The target is a PqqD family protein from Prevotellaceae, possibly a single domain of it.

Target sequence: MKIKDIFEEELIGTDKVMVSLDNNVLNGIVRANETASYIISCLKQDTTEDNIVFSICEKYNVDIELARKGVVKILSQLRELNLLEE

Starting antibody Fv, with heavy (HC) and light (LC) chains each numbered sequentially: VH: QVQLQESGPGLVKPSETLSLTCSVSGASISDYSWIWIRQPAGKGLEWIGRFRQSGSAKYNPSLRSRVTMSVDTSKNQFSLKLTSVTAADTAVYYCARYDVGDDGDSIRDYWGQGTLVTVSS VL: DIQMTQSPATLSASVGDRVSITCRASQSLYIMLAWYQQKPGKAPKLLIYKATTLESGVPSRFSGSGSGSEFTLTISSLQPDDFAIYYCQQRYSLPRTFGQGTKVEIK

Predicted complex (target, then binder):
């Protein structure tokens, strides 16, 4: 899975602001907090849910089950917005 | 280059508080999670806990009642306090960070050199 | 806490030998297992993460295998620089826990 390459992005502190360059896919702006911003960065290259979960677990030093819940939630939100290439 | 260096007193008396500082260069303390690990002489490694500026600290349950971690962003340092020490707390203390690349696969490991803390009368 | 049982405790070997160290976890880790090398007076050095992936700059004679609850570090042809203590670490849950170590020493 990979994020669609349709954004111009800017970091504001730890948040990421993403402006859509393709109104056919999304008309608007996405603002991602620190964790969502990191997940989106992982999706700049083709990857898997499991790889993202493992990386969150290591980066934030959390239990893997907590990491999976957070990742699944963010991926679900990106799918609802039609922002993933799978 | 990210570099970590532990500092603090080498000798602490029983029942007192052990205080250590990790000085960080080449990265901002606010961006990652930061870890303390210790190693008693001739023994294995024990994870003490981790601290994130954007989240709560997590401590090893075996030490949780005695340990606190804090960060000073202005000095780019993070610190360990361990209260009510005994001879069992004599160890080399390491600060560490794990960096995970944006691809989710690359890991870089950063450790300080370690500092020996002896608990003795 | 996840218990990590490492064996053998000490391994005597000669330069050129193939050696293997086993690490067993008290529950499944998937692939969340790291291997470290430690020499006297030094911090541990990461060799392998995610059970099988070599850290940058680690010689190819080191390899990791296994998943779930049983993992192996193998050195295909032992070199003088490889005499050290080796630790496994689980990175699956908190607290992170280590094996007790395996000392690899000259026969």
């Amino acid at each position: 899975m990979k994020i669609k390459d349709i954004f111009e992005e800017e970091l504001i502190g730890t948040d990421k602001v993403m402006v859509s360059l393709d109104n056919n896919v999304l008309n608007g702006i996405v603002r991602a907090n620190e964790t969502a911003s990191y997940i989106i960065s992982c999706l700049k290259q083709d990857t898997t849910e499991d790889n993202i979960v493992f990386s969150i677990c290591e980066k934030y030093n959390v239990d893997i089950e907590l990491a999976r819940k957070g990742v699944v939630k963010i991926l679900s939100q990106l799918r609802e917005l039609n922002l993933l290439e799978e | 280059q990210v570099q970590l260096q532990e500092s603090g007193p080498g000798l602490v008396k029983p029942s007192e508080t052990l205080s250590l500082t990790c000085s960080v260069s080449g990265a901002s303390i606010s961006d990652y999670s930061w870890i303390w690990i210790r190693q008693p002489a001739g023994k294995g490694l024990e994870w003490i806990g981790r601290f994130r500026q954007s989240g709560s600290a997590k401590y090893n349950p075996s030490l949780r009642s005695r340990v606190t971690m804090s960060v000073d962003t202005s000095k780019n340092q993070f610190s360990l306090k361990l209260t009510s020490v005994t001879a069992a707390d004599t160890a080399v203390y390491y600060c560490a960070r794990y960096d995970v690349g944006d691809d989710g696969d690359s890991i870089r490991d950063y450790w300080g050199q370690g500092t020996l803390v002896t608990v003795s009368s | 806490d996840i218990q990590m049982t490492q064996s053998p405790a000490t391994l005597s070997a000669s330069v050129g030998d193939r050696v293997s160290i086993t690490c067993r976890a008290s529950q499944s880790l998937y692939i969340m297992l790291a291997w470290y090398q430690q020499k006297p007076g030094k911090a541990p050095k990461l060799l392998i993460y995610k059970a099988t992936t070599l850290e940058s700059g680690v010689p190819s004679r080191f390899s990791g295998s296994g998943s779930g609850s049983e993992f192996t570090l193998t050195i295909s042809s032992l070199q003088p620089d490889d005499f050290a203590i080796y630790y496994c670490q689980q990175r699956y849950s908190l607290p992170r826990t280590f094996g007790q170590g395996t000392k690899v020493e000259i026969k």

All structures and binding effects here are computed, not measured.

## Variant 1

HC Arg50 (CDR-H2) and Asp102 (CDR-H3) have no known contacts, since the starting template has no reliable pose. Is the R50L/D102R variant predicted to hold onto the target as well as before?

No, it holds on less well in the model. Its pose is also uncertain, so contacts cannot explain the decline.

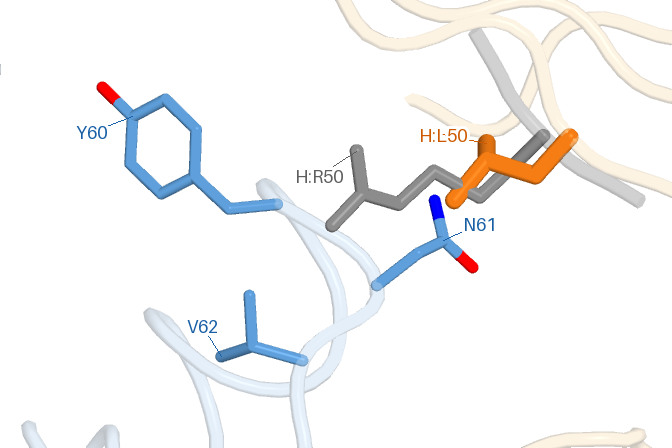
HC R50L with target Tyr60, Asn61 and Val62; in close-ups the old side chain is gray, the new one orange and target residues blue. The close-ups each come from a single predicted structure, whose polar contacts are dashed; only those that persist from model to model count as bonds in the text.

## Variant 2

HC Ile107, in CDR-H3, likewise has no assignable contacts. What verdict describes the predicted binding consequence of I107L?

Improvement. A credible pose appears, with Leu107 against Glu58 on a target helix. Leucine may fit better along the glutamate's nonpolar stem. This variant becomes the template.

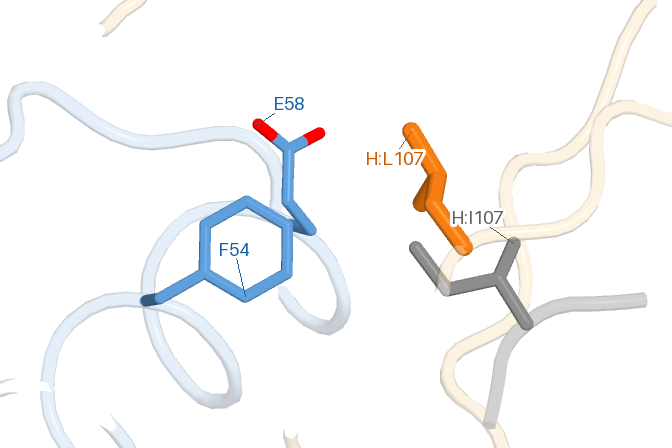
HC I107L with target Phe54 and Glu58.

## Variant 3

HC Arg52 (CDR-H2) forms a salt bridge with target Glu34 and rests on Tyr60, while HC Gly104 (CDR-H3) grazes target Asn51, Phe54 and Ser55. True or false: R52Y with G104Q would cost some predicted binding?

True, modelled binding drops. The antibody docks differently, with Tyr52 against target Tyr60 and Asn61, and Gln104 hydrogen-bonded to target Thr47. The lost charge pair or the added bulk could be responsible. The template stays.

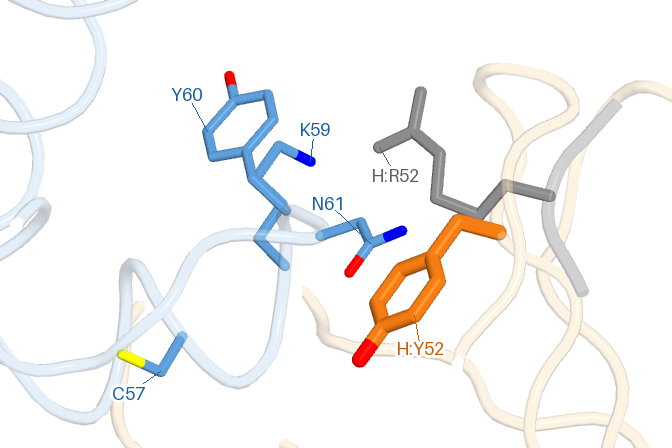
HC R52Y, the old binder overlaid on the new pose, with target Cys57, Lys59, Tyr60 and Asn61.

## Variant 4

In CDR-H3, HC Gly101 makes no lasting contact and Leu107 lies against target Glu58. Does G101S with L107I retain, exceed or fall short of the template's predicted binding?

It roughly retains it, and the template stays. Ile107 still meets Glu58, so leucine is not indispensable here, and the Ser101 backbone hydrogen-bonds to target Tyr38. CDR-L1 gains packing on target Phe54 and Cys57, perhaps offsetting contacts lost by HC Val100 and LC Tyr49.

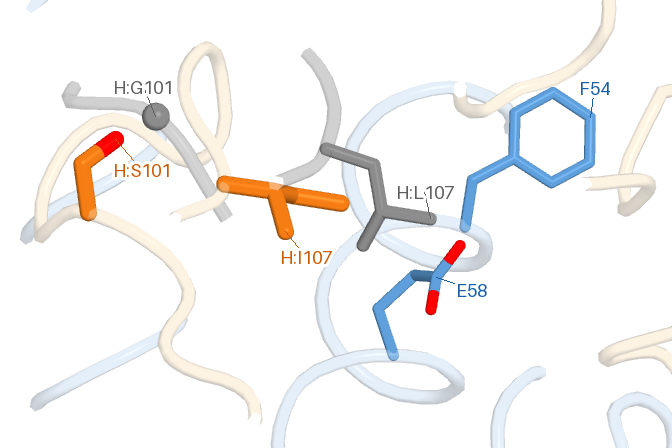
HC L107I and G101S with target Phe54 and Glu58.

## Variant 5

LC Met32, in CDR-L1, nestles against target Phe54 and Ile64. Is M32F likely to harm binding?

Yes, the predicted harm is large, and no dependable pose remains. A rigid ring probably cannot follow this hydrophobic surface as flexible methionine does.

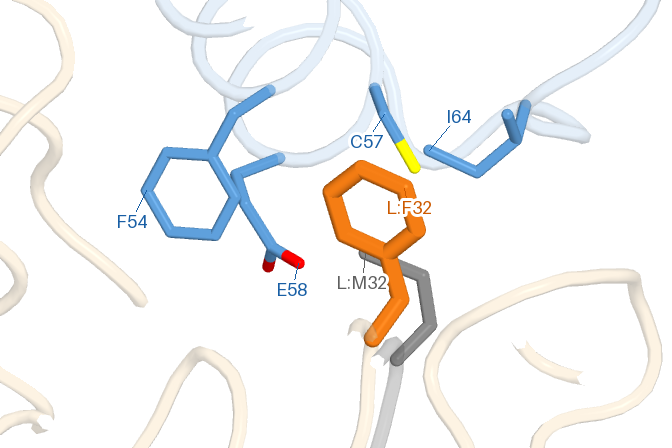
LC M32F with target Phe54, Cys57, Glu58 and Ile64.

## Variant 6

HC Asp105 (CDR-H3) touches target Asn51. LC Leu94 (CDR-L3) lies against the target loop at Asn61 and Val62, with a backbone hydrogen bond to Asp63. Does D105G with L94Y raise, lower or preserve predicted binding?

It lowers it sharply, leaving the pose uncertain. Glycine may loosen CDR-H3, or tyrosine may crowd the target loop.

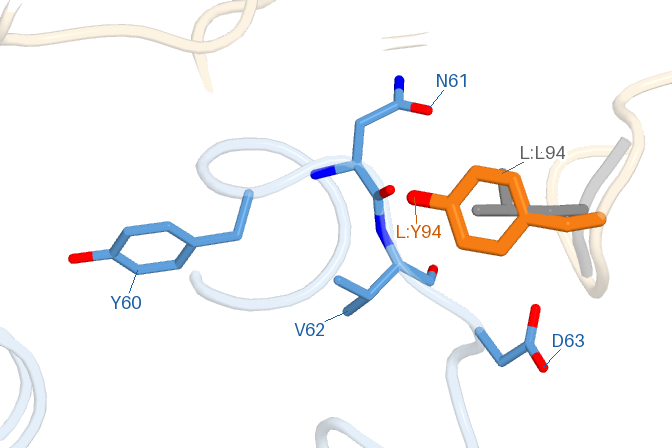
LC L94Y, overlaid on the template's pose, with target Tyr60, Asn61, Val62 and Asp63.

## Variant 7

LC Lys50, in CDR-L2, leans on target Phe54. Is the K50I variant expected to hold on as well as before?

No, its modelled hold is far weaker, with no settled pose. Although hydrophobic, isoleucine is shorter, branched and uncharged, so reach or positive charge may matter here.

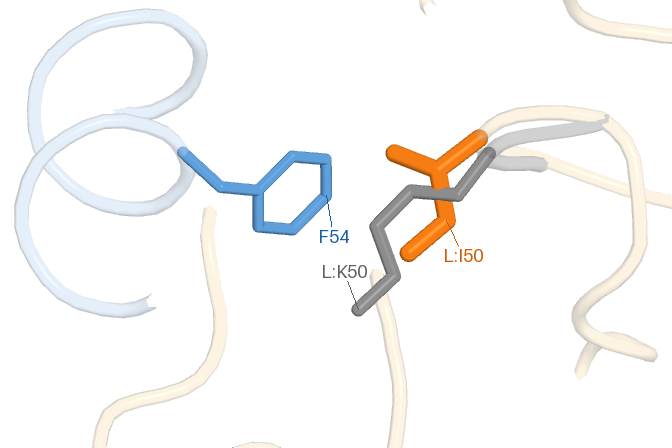
LC K50I, overlaid on the template's pose, with target Phe54.

## Variant 8

HC Arg50 rests on target Asn61 and hydrogen-bonds to its backbone, while HC Gly104 brushes the target helix around Phe54. What is the predicted effect of R50T with G104S?

Decline, and a steep one. No reliable pose emerges. Threonine is probably too short to replace arginine's bond, though the serine may also contribute.

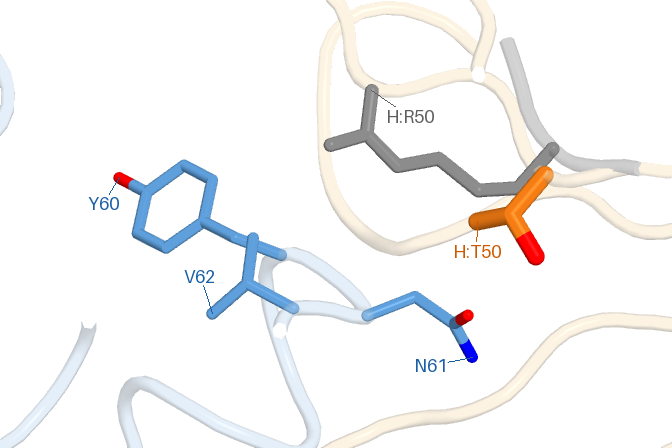
HC R50T, overlaid on the template's pose, with target Tyr60, Asn61 and Val62.

## Variant 9

HC Tyr32 (CDR-H1) lies against target Lys59, and HC Gly55 (CDR-H2) has no stable contact. True or false: Y32F with G55E would cost predicted binding?

True, some is lost in the model. Phe32 keeps no consistent contact, and Glu55 only skims target Tyr60. Small gains elsewhere apparently do not compensate, and either mutation could be the cause.

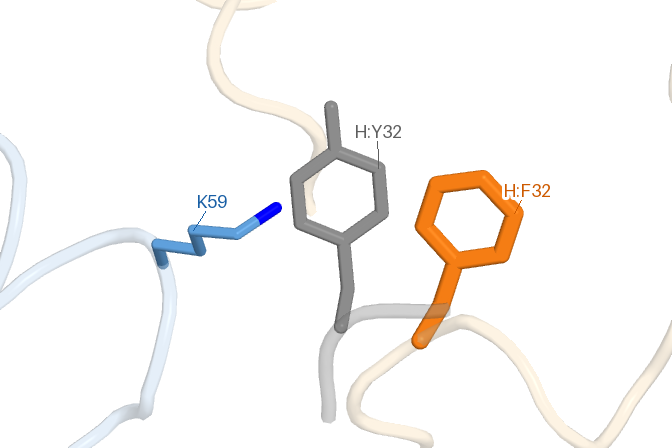
HC Y32F with target Lys59.

## Variant 10

HC Tyr32 again starts against target Lys59, while HC Gln53 (CDR-H2) has no regular partner. Does Y32F with Q53S retain, exceed or fall short of the template's predicted binding?

It retains about the same, so the template stays. Phe32 just grazes Lys59, and Ser53 finds no partner. The tyrosine hydroxyl seems dispensable, which casts suspicion on G55E in the previous variant.

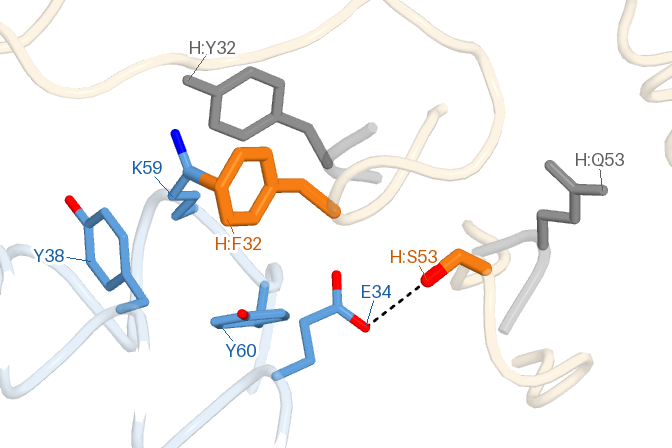
HC Y32F and Q53S with target Glu34, Tyr38, Lys59 and Tyr60.

## Variant 11

HC Tyr32 contacts target Lys59, and HC Val100 (CDR-H3) sits on target Ser55. Is Y32W with V100L likely to be harmful?

Yes, predicted binding falls greatly and the pose becomes unreliable. Both side chains grow, and either may be too big against the target helix.

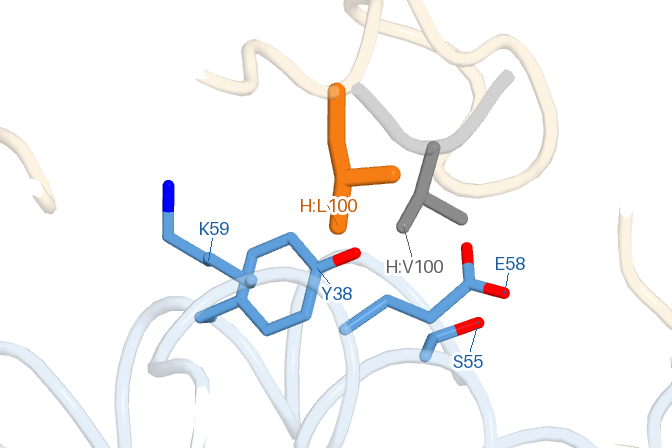
HC V100L with target Tyr38, Ser55, Glu58 and Lys59.

## Variant 12

HC Ser33, in CDR-H1, hydrogen-bonds to the backbone of target Lys59 and Tyr60 and touches Tyr60. Does S33R raise, lower or preserve computed binding?

It lowers it drastically, with no credible pose. Serine's small hydroxyl fits close to the helix end, where arginine probably has no room.

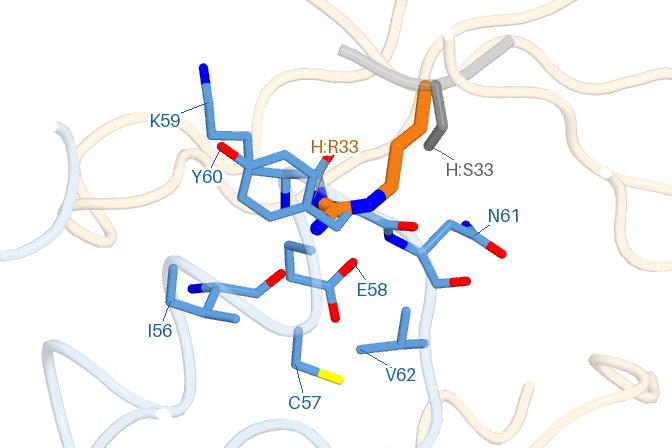
HC S33R, overlaid on the template's pose, with target Ile56 through Val62.

## Variant 13

HC Asp105 meets target Asn51, and LC Leu94 meets the target's Asn61–Asp63 loop. Is the D105M/L94M variant predicted to hold on as well as before?

No, it is expected to hold far less well, and its placement is uncertain. Leucine's branched shape may matter, or position 105 may prefer a polar side chain.

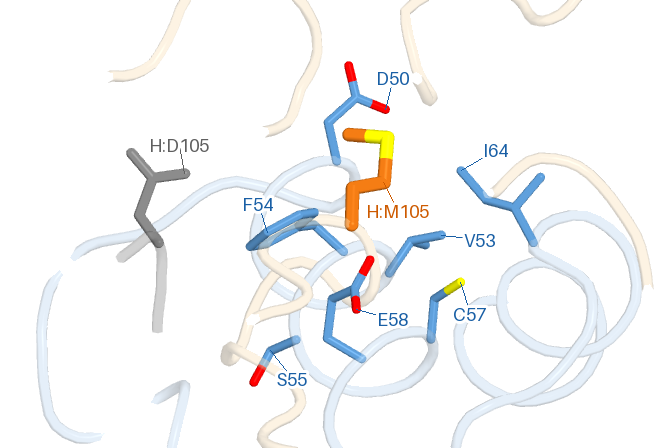
HC D105M, overlaid on the template's pose, with target Asp50, Phe54, Ser55, Glu58 and their neighbors.

## Variant 14

HC Ser33 bonds to the target backbone at Lys59 and Tyr60. LC Tyr92 (CDR-L3) packs against target Ile64, pairs with it backbone to backbone, and hydrogen-bonds to Glu65. What verdict describes the predicted effect of S33R with Y92Q?

Decline, by a wide margin, with no trustworthy pose. S33R does this by itself, so little can be learned about Y92Q.

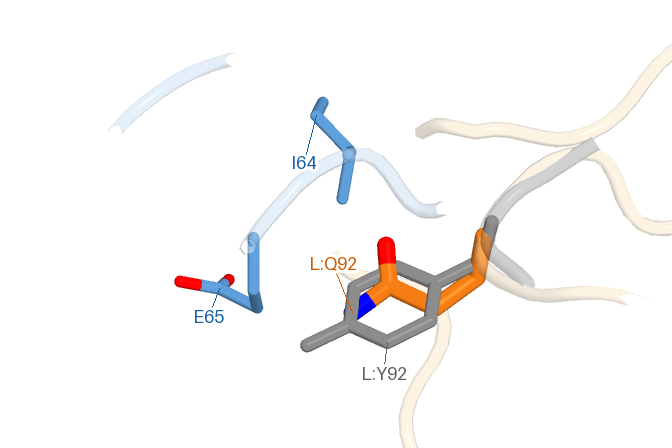
LC Y92Q, overlaid on the template's pose, with target Ile64 and Glu65.

## Variant 15

LC Leu94 fits against target Asn61 and Val62, its backbone bonded to Asp63. True or false: L94F alone would cost predicted binding?

True, much of it is lost in the model, along with a defined pose. Since the tyrosine and methionine variants also fare badly, this site probably favors leucine's particular shape.

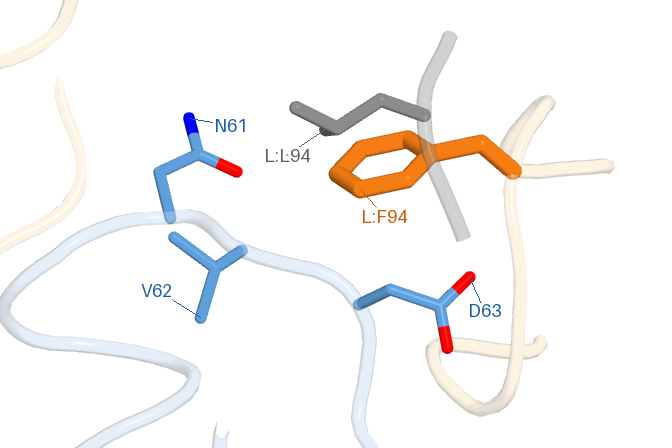
LC L94F with target Asn61, Val62 and Asp63.

## Variant 16

HC Asp105 touches target Asn51, and LC Tyr30 (CDR-L1) only brushes target Asp50. Does D105H with Y30E retain, exceed or fall short of the template's predicted binding?

It exceeds it and becomes the template. Glu30 forms a salt bridge with target Arg68 and lies against Phe54, while His105 makes no persistent contact. The bridge plausibly outweighs repulsion from nearby target Asp50 and some lost CDR-L3 contacts, though neither mutation is tried alone.

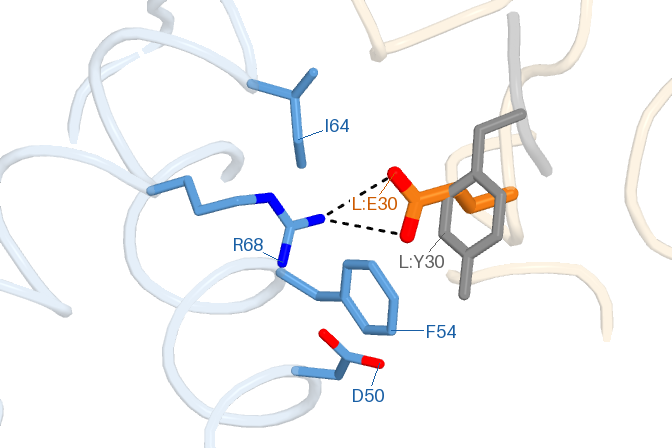
LC Y30E with target Asp50, Phe54, Ile64 and Arg68.

## Variant 17

LC Ile31 (CDR-L1) and Lys50 both rest on target Phe54, and Lys50 now also hydrogen-bonds to target Ser55. Is I31V with K50R likely to harm binding?

No, it is predicted to help, and both mutations are kept. Those contacts persist, and Arg50 adds packing and a salt bridge with target Glu58. This may explain the gain, although I31V could contribute. Elsewhere, HC Arg52 loses its bridge to target Glu34, and LC Glu30 leaves Phe54.

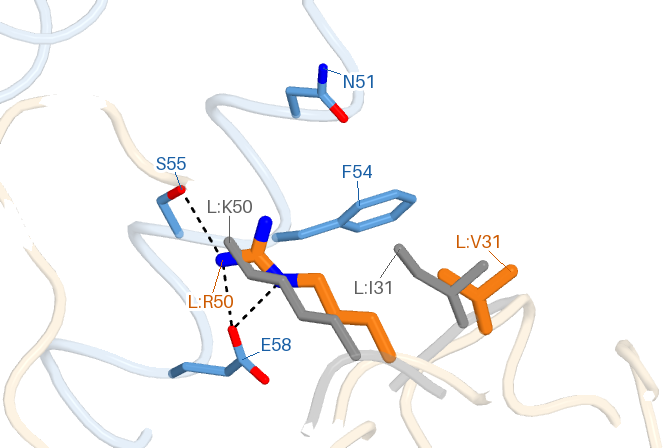
LC K50R and I31V with target Asn51, Phe54, Ser55 and Glu58.

## What the predictions favor

The best design carries HC D105H and I107L with LC Y30E, I31V and K50R. It has a confidently modelled interface and far better predicted binding than the start.

Final sequence: VH: QVQLQESGPGLVKPSETLSLTCSVSGASISDYSWIWIRQPAGKGLEWIGRFRQSGSAKYNPSLRSRVTMSVDTSKNQFSLKLTSVTAADTAVYYCARYDVGDDGHSLRDYWGQGTLVTVSS VL: DIQMTQSPATLSASVGDRVSITCRASQSLEVMLAWYQQKPGKAPKLLIYRATTLESGVPSRFSGSGSGSEFTLTISSLQPDDFAIYYCQQRYSLPRTFGQGTKVEIK

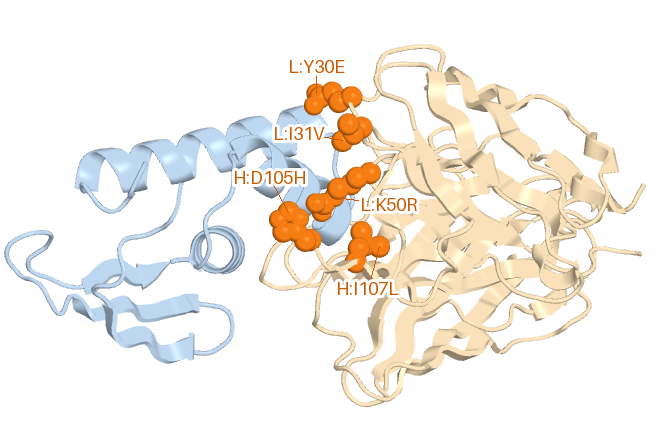
The whole final complex, with the target pale blue, the binder pale orange and side chains that differ from the start as orange spheres.

The predictions favor a binder that covers the target's Asn51–Tyr60 helix and the following loop. Target Phe54 and Ile64 suit nonpolar partners, especially flexible LC Met32, supported by LC Val31 and Tyr92. Target Glu58 takes salt bridges from LC Arg50 and Arg91 and packing from HC Val100 and Leu107, while target Arg68 pairs with acidic LC Glu30.

Around target Lys59, the models favor a tyrosine-sized ring at HC 32 and a small hydrogen-bond donor at HC 33. The Asn61–Asp63 loop suits leucine at LC 94, with HC Arg50 and LC Arg96 reaching its backbone.

The predictions argue against phenylalanine at LC 32 or 94, arginine at HC 33 and isoleucine at LC 50. Less certainly, they discourage shortening HC Arg50 or enlarging HC Tyr32 and Val100 together.